# Mutations in a minibinder against regX3

The target is sensory transduction protein regX3 from Peptoniphilaceae.

Target sequence: MRDYEILIAEDDESILHSIEIYLGNNDRYKTTGVSNGLDALEETKKKDYDLVIMDLMMPGMTGEDAIREIRRYSVVPILILSAKSEDLDKIMGLTLGADDYLTKPFNPMELLARVDAIIRRNHAYNSGEKDSEILIGDVKLLLDQRRVEVLGQSISLTPIEFQILALLMKHPGRVFSIEEIYEKIWKEPALDPKTVTVHIRRIREKIEVNPKHPRYIQVAWGLGYRFVNEKRSLENGKNQ

Starting binder, 75 residues: MTLLQRFWAEWEKLYYKLRELQRQAEEDGVPLDEEERDRLFERWQKVDQYIDDYQEGDGTEEEFEALLEAILAED

In silico complex, binder last:
Amino acid sequence: MRDYEILIAEDDESILHSIEIYLGNNDRYKTTGVSNGLDALEETKKKDYDLVIMDLMMPGMTGEDAIREIRRYSVVPILILSAKSEDLDKIMGLTLGADDYLTKPFNPMELLARVDAIIRRNHAYNSGEKDSEILIGDVKLLLDQRRVEVLGQSISLTPIEFQILALLMKHPGRVFSIEEIYEKIWKEPALDPKTVTVHIRRIREKIEVNPKHPRYIQVAWGLGYRFVNEKRSLENGKNQ
Amino acid sequence: MTLLQRFWAEWEKLYYKLRELQRQAEEDGVPLDEEERDRLFERWQKVDQYIDDYQEGDGTEEEFEALLEAILAED
Repeated sequence: MRDYEILIAEDDESILHSIEIYLGNNDRYKTTGVSNGLDALEETKKKDYDLVIMDLMMPGMTGEDAIREIRRYSVVPILILSAKSEDLDKIMGLTLGADDYLTKPFNPMELLARVDAIIRRNHAYNSGEKDSEILIGDVKLLLDQRRVEVLGQSISLTPIEFQILALLMKHPGRVFSIEEIYEKIWKEPALDPKTVTVHIRRIREKIEVNPKHPRYIQVAWGLGYRFVNEKRSLENGKNQ
Repeated sequence: MTLLQRFWAEWEKLYYKLRELQRQAEEDGVPLDEEERDRLFERWQKVDQYIDDYQEGDGTEEEFEALLEAILAED
């Protein structure tokens, strides 16, 4: 078994130290702390991390800018830390590519549970769907490799993005409510429906020719999403 | 509140209104008001699209402020 490498970008030394203590209870977590976005960016280029914990409000390069830059070359899971008064910054961080958020102040159990869930989700051994391949239209999903191809081109998805896409593509035409998607992917009751819709937008940006008029991932009644079954779906009103 | 914050606030308000209509129909046996549901769902989809458009810079601040005001005037 290997250690999981966790990068913590937090300029407040007290908060950083607290996170290191909380995570240190799991001897498989190895933490590296940095105090600004530039050092976070440099660390993610230098070494493969299993999780980045990113404070949004840091001097110099902000957490938002760091997330944007990291996403140019990496799909590493990113958990953002945000003050309660910065609700828009949480959503903007998710829009730019973070996977989830945690509001400061946080209790140690909440932090550890969120980190454990992300690590398990990103490193889960998938032995139940070996060699499974799903092709719908131009989108090919390689479940055992956790890979996606669109028109034959490999597309990089974060673990959350891949899991959502896989959920929808395994059941084409089925509407999954925002709560169902959250519960199946995050393995807990939906806390914030905005999280799901932001990840859907990011997936659309990567797989749709025109994300604003999606061919594949469509919103549906029931406050949810479905992956359209592409097999000759429209023939003068045969659409269901 | 910033304009984006106002858009997300409306998105969330509509989401929970729709959730409550569904809950009342499924759990309390209240007949579903389909006209109200359809109106709220279309409004929610518009707000959802406007957020995406706004974040991508597909218009001016003044245009998006007018779109939000039109949404808020719908009652």

All structures and binding effects described here are computed predictions, not experimental measurements.

## L18G

Should the starting binder receive L18G, its recognition of the target is predicted to improve. Binder L18, in helix 1, rests against target W221 and L223, whereas glycine keeps only a marginal contact with L223. Removing a hydrophobic side chain usually costs packing, and glycine tends to destabilize helices, so the contacts do not explain the gain. One possibility is that leucine crowds this part of the target. The candidate becomes the reference, the best design so far, on which further mutations are made.

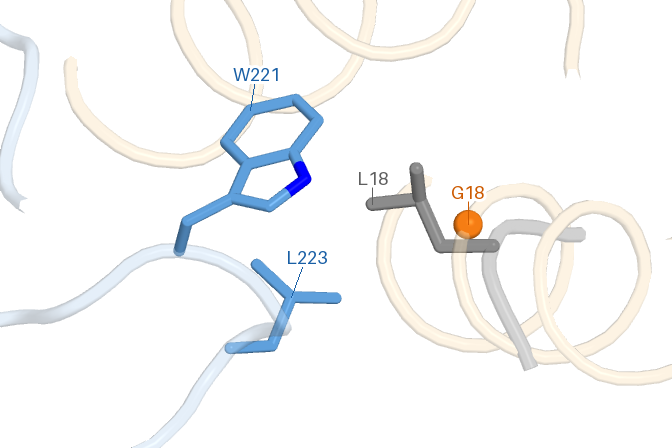
Binder mutation L18G, with the old side chain in gray, the new residue in orange and target W221 and L223 in blue. Only one of the repeated predictions is pictured each time, with dashes for its possible hydrogen bonds; only those that persist from model to model count as bonds in the text.

## E36K, D48I and Q55E

With E36K, D48I and Q55E, all in helix 2, the predicted interface is likely worse than that of the reference. Binder D48 forms a salt bridge and a backbone hydrogen bond with target R201; isoleucine exchanges these for packing against target T197 and R201. Binder E55 and D52 gain salt bridges to R201, while I51 loses contact with it. Position 36 has no stable partner before or after. Losing the aspartate is a plausible cause, but the mutations cannot be separated, and none is carried forward.

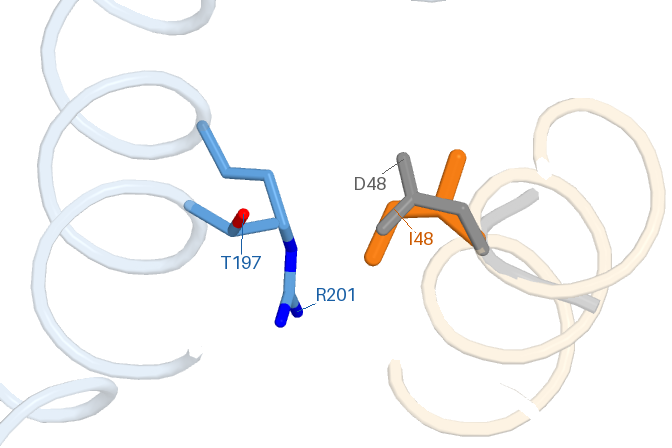
Binder mutation D48I beside target T197 and R201.

## W11M, D38W and D52Q

The affinity of the candidate carrying W11M, D38W and D52Q is estimated to be far lower than that of the reference. In the reference, binder W11 in helix 1 lies against target P193, K194 and T197. In helix 2, D38 grazes target W221 and D52 meets target R201. The mutant cannot be placed reliably on the target, so there are no new contacts to interpret. Loss of the broad W11 ring may matter, although either accompanying mutation could contribute. The reference is retained.

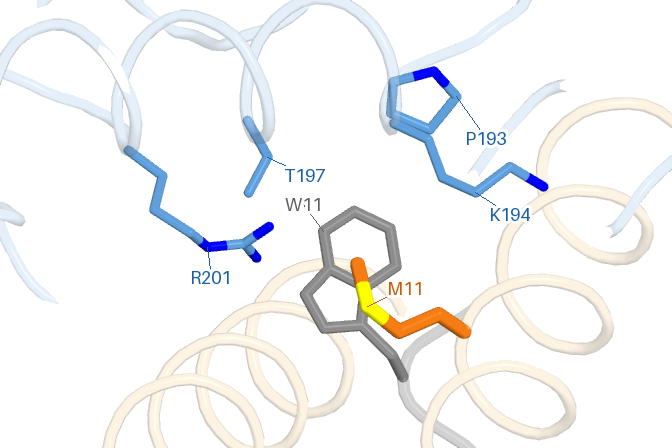
Binder mutation W11M with target P193, K194, T197 and R201.

## D52W

If D52W is made, recognition of the target is expected to improve. Binder D52, in helix 2, touches target R201 but puts its negative charge near target E205. Tryptophan removes that pairing and spreads across target R201, R204, E205, P211 and K212. Long charged side chains have aliphatic stems on which a ring can rest, so both added packing and relief of repulsion may help. Elsewhere, binder Q55 gains a hydrogen bond to R201, I51 loses contact with it, and E12 settles against target K194. D52W joins L18G in the reference.

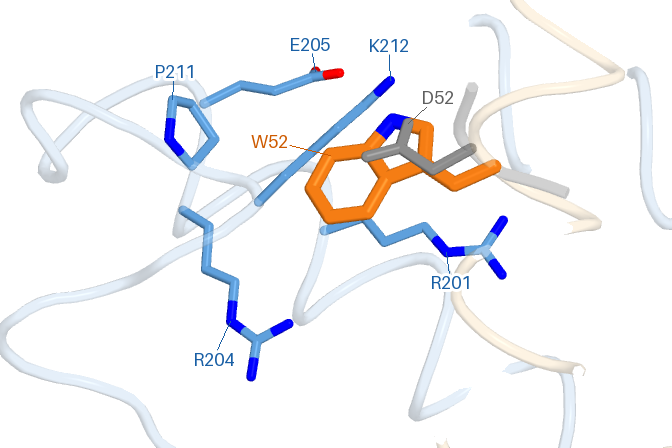
Binder mutation D52W among target R201, R204, E205, P211 and K212.

## W44Y

The modelled interface for W44Y is likely better than that of the reference. Binder W44, in helix 2, contacts target I178, V219 and L223, and the smaller tyrosine keeps only L223. The gains appear in helix 1: binder W11 reaches target I178, L21 lies against target W221, and Q22 forms a hydrogen bond to W221. Binder E12 loses its packing against target K194. Tyrosine may therefore help indirectly, by letting the neighbouring helix sit more favorably. W44Y is carried forward.

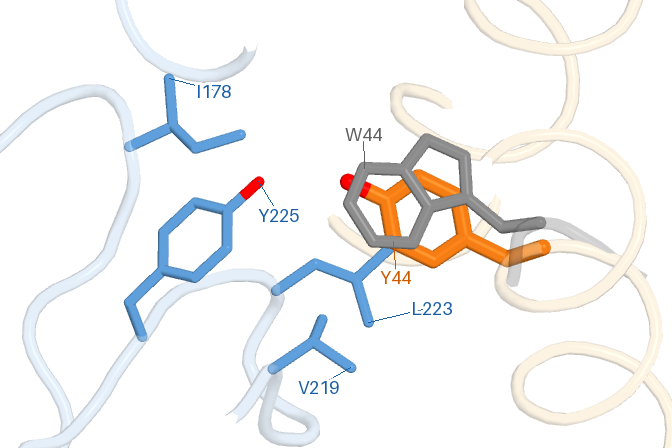
Binder mutation W44Y with target I178, V219, L223 and Y225.

## R37K

The R37K candidate's computed affinity is close to that of the reference. At this helix 2 position, arginine and lysine both lie against target W221. Each offers a long, positively charged side chain to the aromatic ring, which suggests that the guanidinium group is not specifically needed. The reference keeps R37.

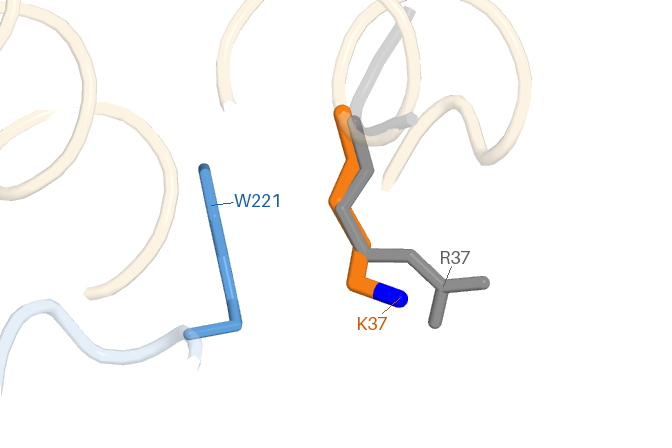
Binder mutation R37K next to target W221.

## E61D

Should E61D be made, recognition is predicted to remain essentially unaltered. Binder position 61 lies in helix 3, and neither acid makes a persistent contact with the target. A new contact between binder W8 and target L88 brings no evident benefit. The mutation is not adopted.

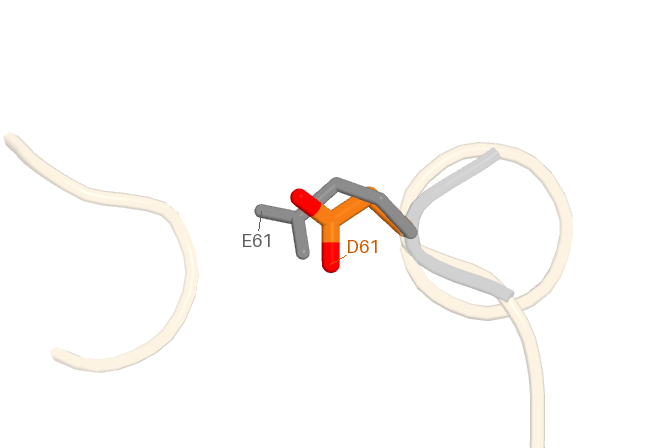
Binder mutation E61D, with no target residue near enough to be drawn.

## E12V

For E12V, the predicted interface is probably on a par with that of the reference. Binder E12, in helix 1, forms a salt bridge with target K194 but also lies near the like-charged target D192. Valine gives up both interactions and makes nonpolar contact with K194. The lost attraction may be offset by reduced repulsion and the new packing. E12 stays.

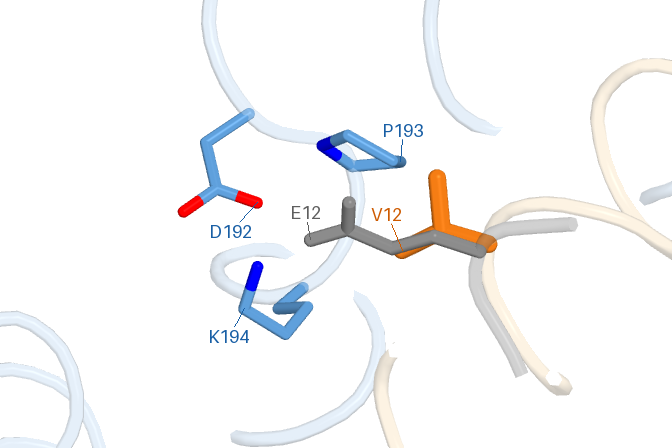
Binder mutation E12V near target D192, P193 and K194.

## Y16T

The affinity of the Y16T candidate is estimated to be similar to that of the reference. Binder Y16, in helix 1, leans on target P193, whereas the shorter threonine has no lasting contact with the target. Binder W8 again picks up target L88. The ring at position 16 thus appears dispensable, but replacing it offers no advantage, and the reference is unchanged.

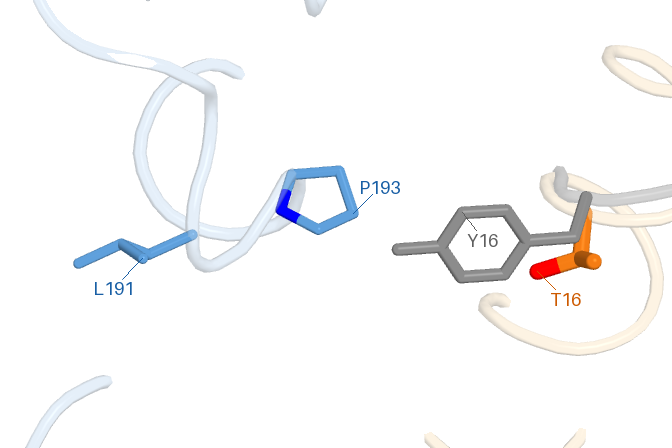
Binder mutation Y16T with target L191 and P193.

## W8I, L14N and Q55I

If W8I, L14N and Q55I are made together, recognition is expected to deteriorate. Binder W8, in helix 1, spans target I91, K194 and R201, while isoleucine only brushes I91. Position 14, in the same helix, stays in marginal contact with target L223. In helix 2, Q55I trades a hydrogen bond to R201 for packing against target M92.

The salt bridge to target K194 also passes from binder E12 to D48, and binder Y16 and W52 lose contact with target P193 and R204, respectively. Shrinking W8 is a reasonable explanation, though its effect is not isolated. All three mutations are discarded.

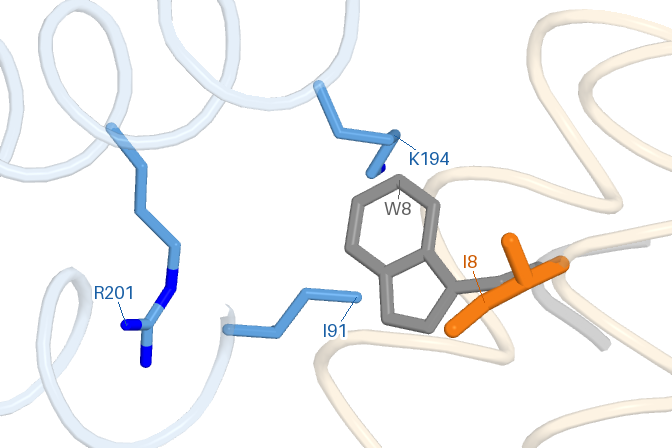
Binder mutation W8I beside target I91, K194 and R201.

## W52F

The computed interface for W52F is likely about equal to that of the reference. Phenylalanine preserves the tryptophan's contacts with target R201, E205, P211 and K212, but does not reach R204. Binder Q49 and E56 also lose their interactions with K212. A smaller aromatic ring seems sufficient at this helix 2 position, consistent with a preference for an uncharged packing surface over the original aspartate. W52 is retained.

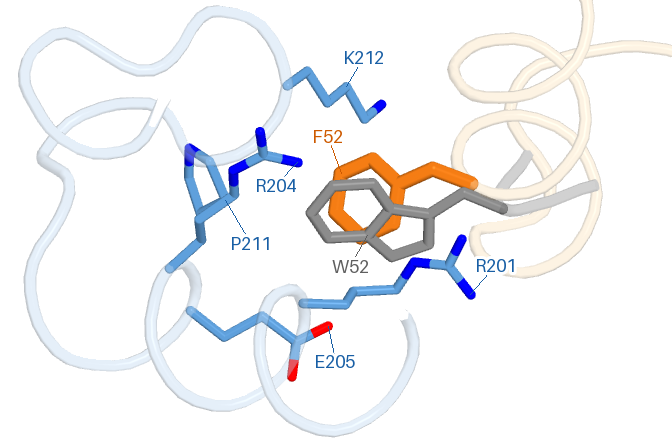
Binder mutation W52F among target R201, R204, E205, P211 and K212.

## Y44K

The Y44K candidate's predicted affinity is much lower than that of the reference. Lysine replaces the tyrosine's packing against target L223 with a hydrogen bond to the backbone of target G222. Binder R19 loses its own bond to that backbone, and L21 and Q22 disengage from target W221. New contacts of binder W8 with target V198 and of Q22 with L223 evidently do not compensate. A flexible, charged side chain probably suits this largely nonpolar patch poorly. The reference keeps Y44.

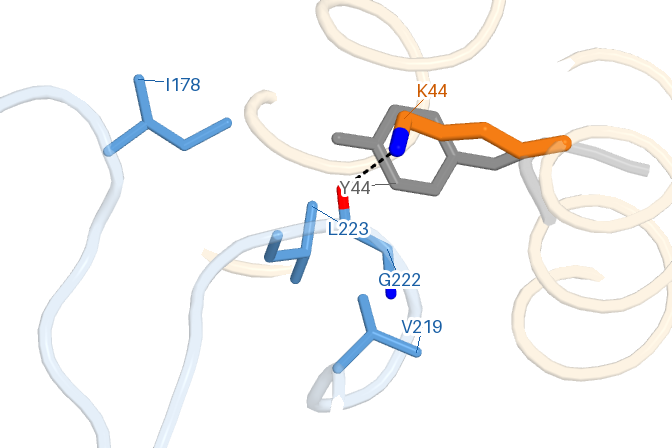
Binder mutation Y44K with target I178, V219, G222 and L223.

## Y44F

Should Y44F be made, recognition is predicted to weaken. Phenylalanine keeps the contact with target L223 and adds V219, but the hydrogen bond between binder Q22 and target W221 disappears. Only the hydroxyl is removed, and it has no identified hydrogen bond to the target, so its role may be indirect. Tryptophan, lysine and phenylalanine at position 44 all lack the Q22 bond, suggesting that tyrosine supports a particular seating of helix 1. Y44 again stays.

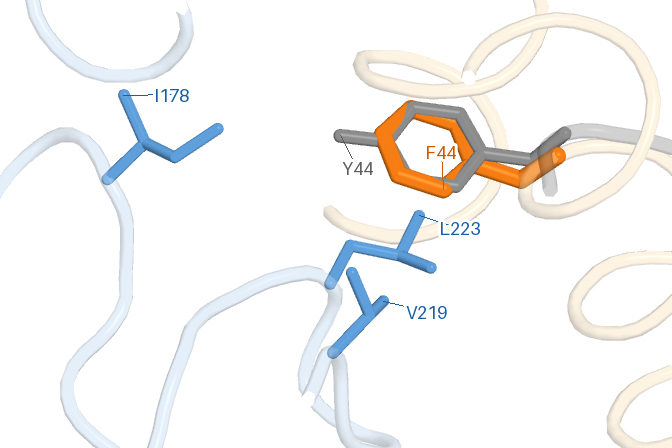
Binder mutation Y44F beside target I178, V219 and L223.

## Y15A

With Y15A, the modelled interface is likely far worse than that of the reference. Binder Y15, in helix 1, sits among target I178, E179, P193 and L223 and forms a hydrogen bond to E179. Alanine retains only L223. Binder Y16 also leaves P193, and R19 and Q22 lose their hydrogen bonds to target G222 and W221, although Q22 now rests against W221. The tyrosine appears to anchor this stretch of helix, matching a nonpolar surface with its ring and an acidic edge with its hydroxyl. The mutation is rejected.

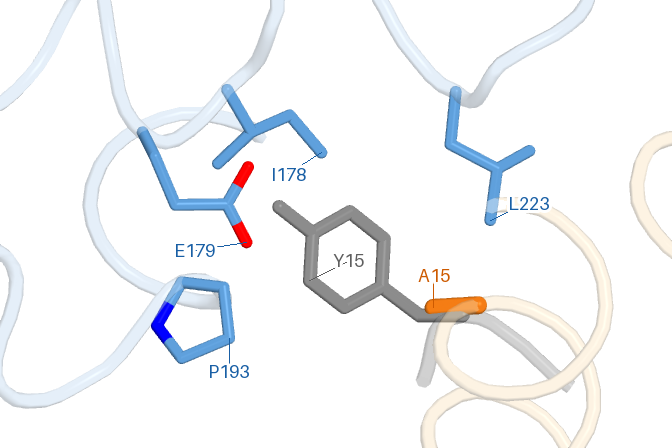
Binder mutation Y15A with target I178, E179, P193 and L223.

## Q5E, Q55E and E56D

The candidate carrying Q5E, Q55E and E56D is estimated to have higher affinity than the reference. In helix 1, binder E5 contacts target L88 just as glutamine does. In helix 2, Q55E converts a hydrogen bond with target R201 into a salt bridge. The shorter D56 keeps the salt bridge to target K212 while no longer lying close to target E205.

Better charge matching is a plausible explanation, but no single mutation can be credited. Q55E also occurs in the unfavorable candidate with E36K and D48I, so its salt bridge does not guarantee a gain. All three mutations are carried forward.

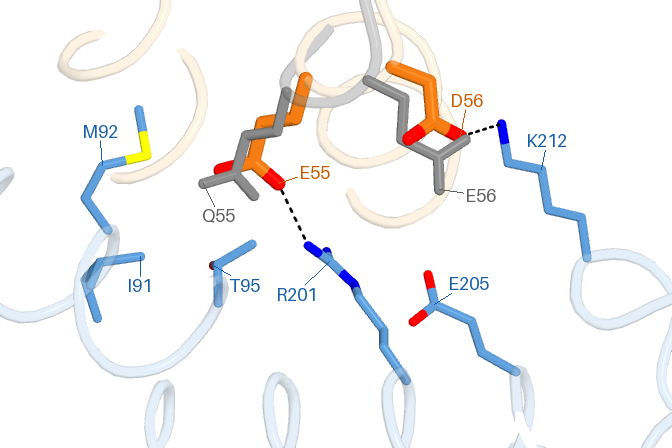
Binder mutations Q55E and E56D with target I91, M92, T95, R201, E205 and K212.

## Final design

The best design overall combines Q5E, L18G, W44Y, D52W, Q55E and E56D. It is predicted to bind far better than the starting binder, and its interface is modelled with confidence.

Final sequence: MTLLERFWAEWEKLYYKGRELQRQAEEDGVPLDEEERDRLFERYQKVDQYIWDYEDGDGTEEEFEALLEAILAED

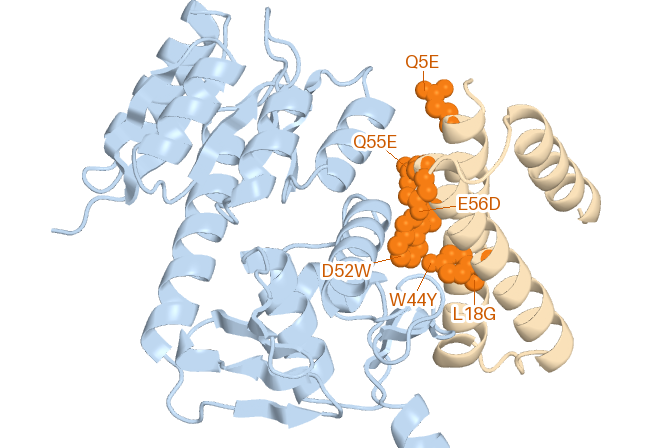
The final complex, with the target in pale blue, the binder in pale orange and side chains that differ from the start as orange spheres.

## What the predictions favor

The predictions favor an interface carried by aromatic side chains on binder helices 1 and 2. The clearest preferences are tyrosine at 15, against target I178, P193 and L223; tyrosine at 44, beside target V219 and L223; and tryptophan or phenylalanine at 52, across target R201, E205, P211 and K212. Binder W8 and W11 also seem worth preserving, although the evidence comes only from combined mutations. Glycine is preferred to leucine at 18.

Around these rings, the favored design matches the target's charges: binder D48 and E55 pair with target R201, binder D53, D56 and D58 with target K212, and binder R19 with target E179. Their individual contributions are not established. Binder positions 12, 16, 37 and 61 tolerate the substitutions tried.

The predictions argue against truncating binder Y15, replacing Y44 with lysine or even another of the aromatic residues tried, and leaving aspartate at 52 near target E205. More tentatively, they discourage shrinking binder W8 or W11 and removing the charge of D48.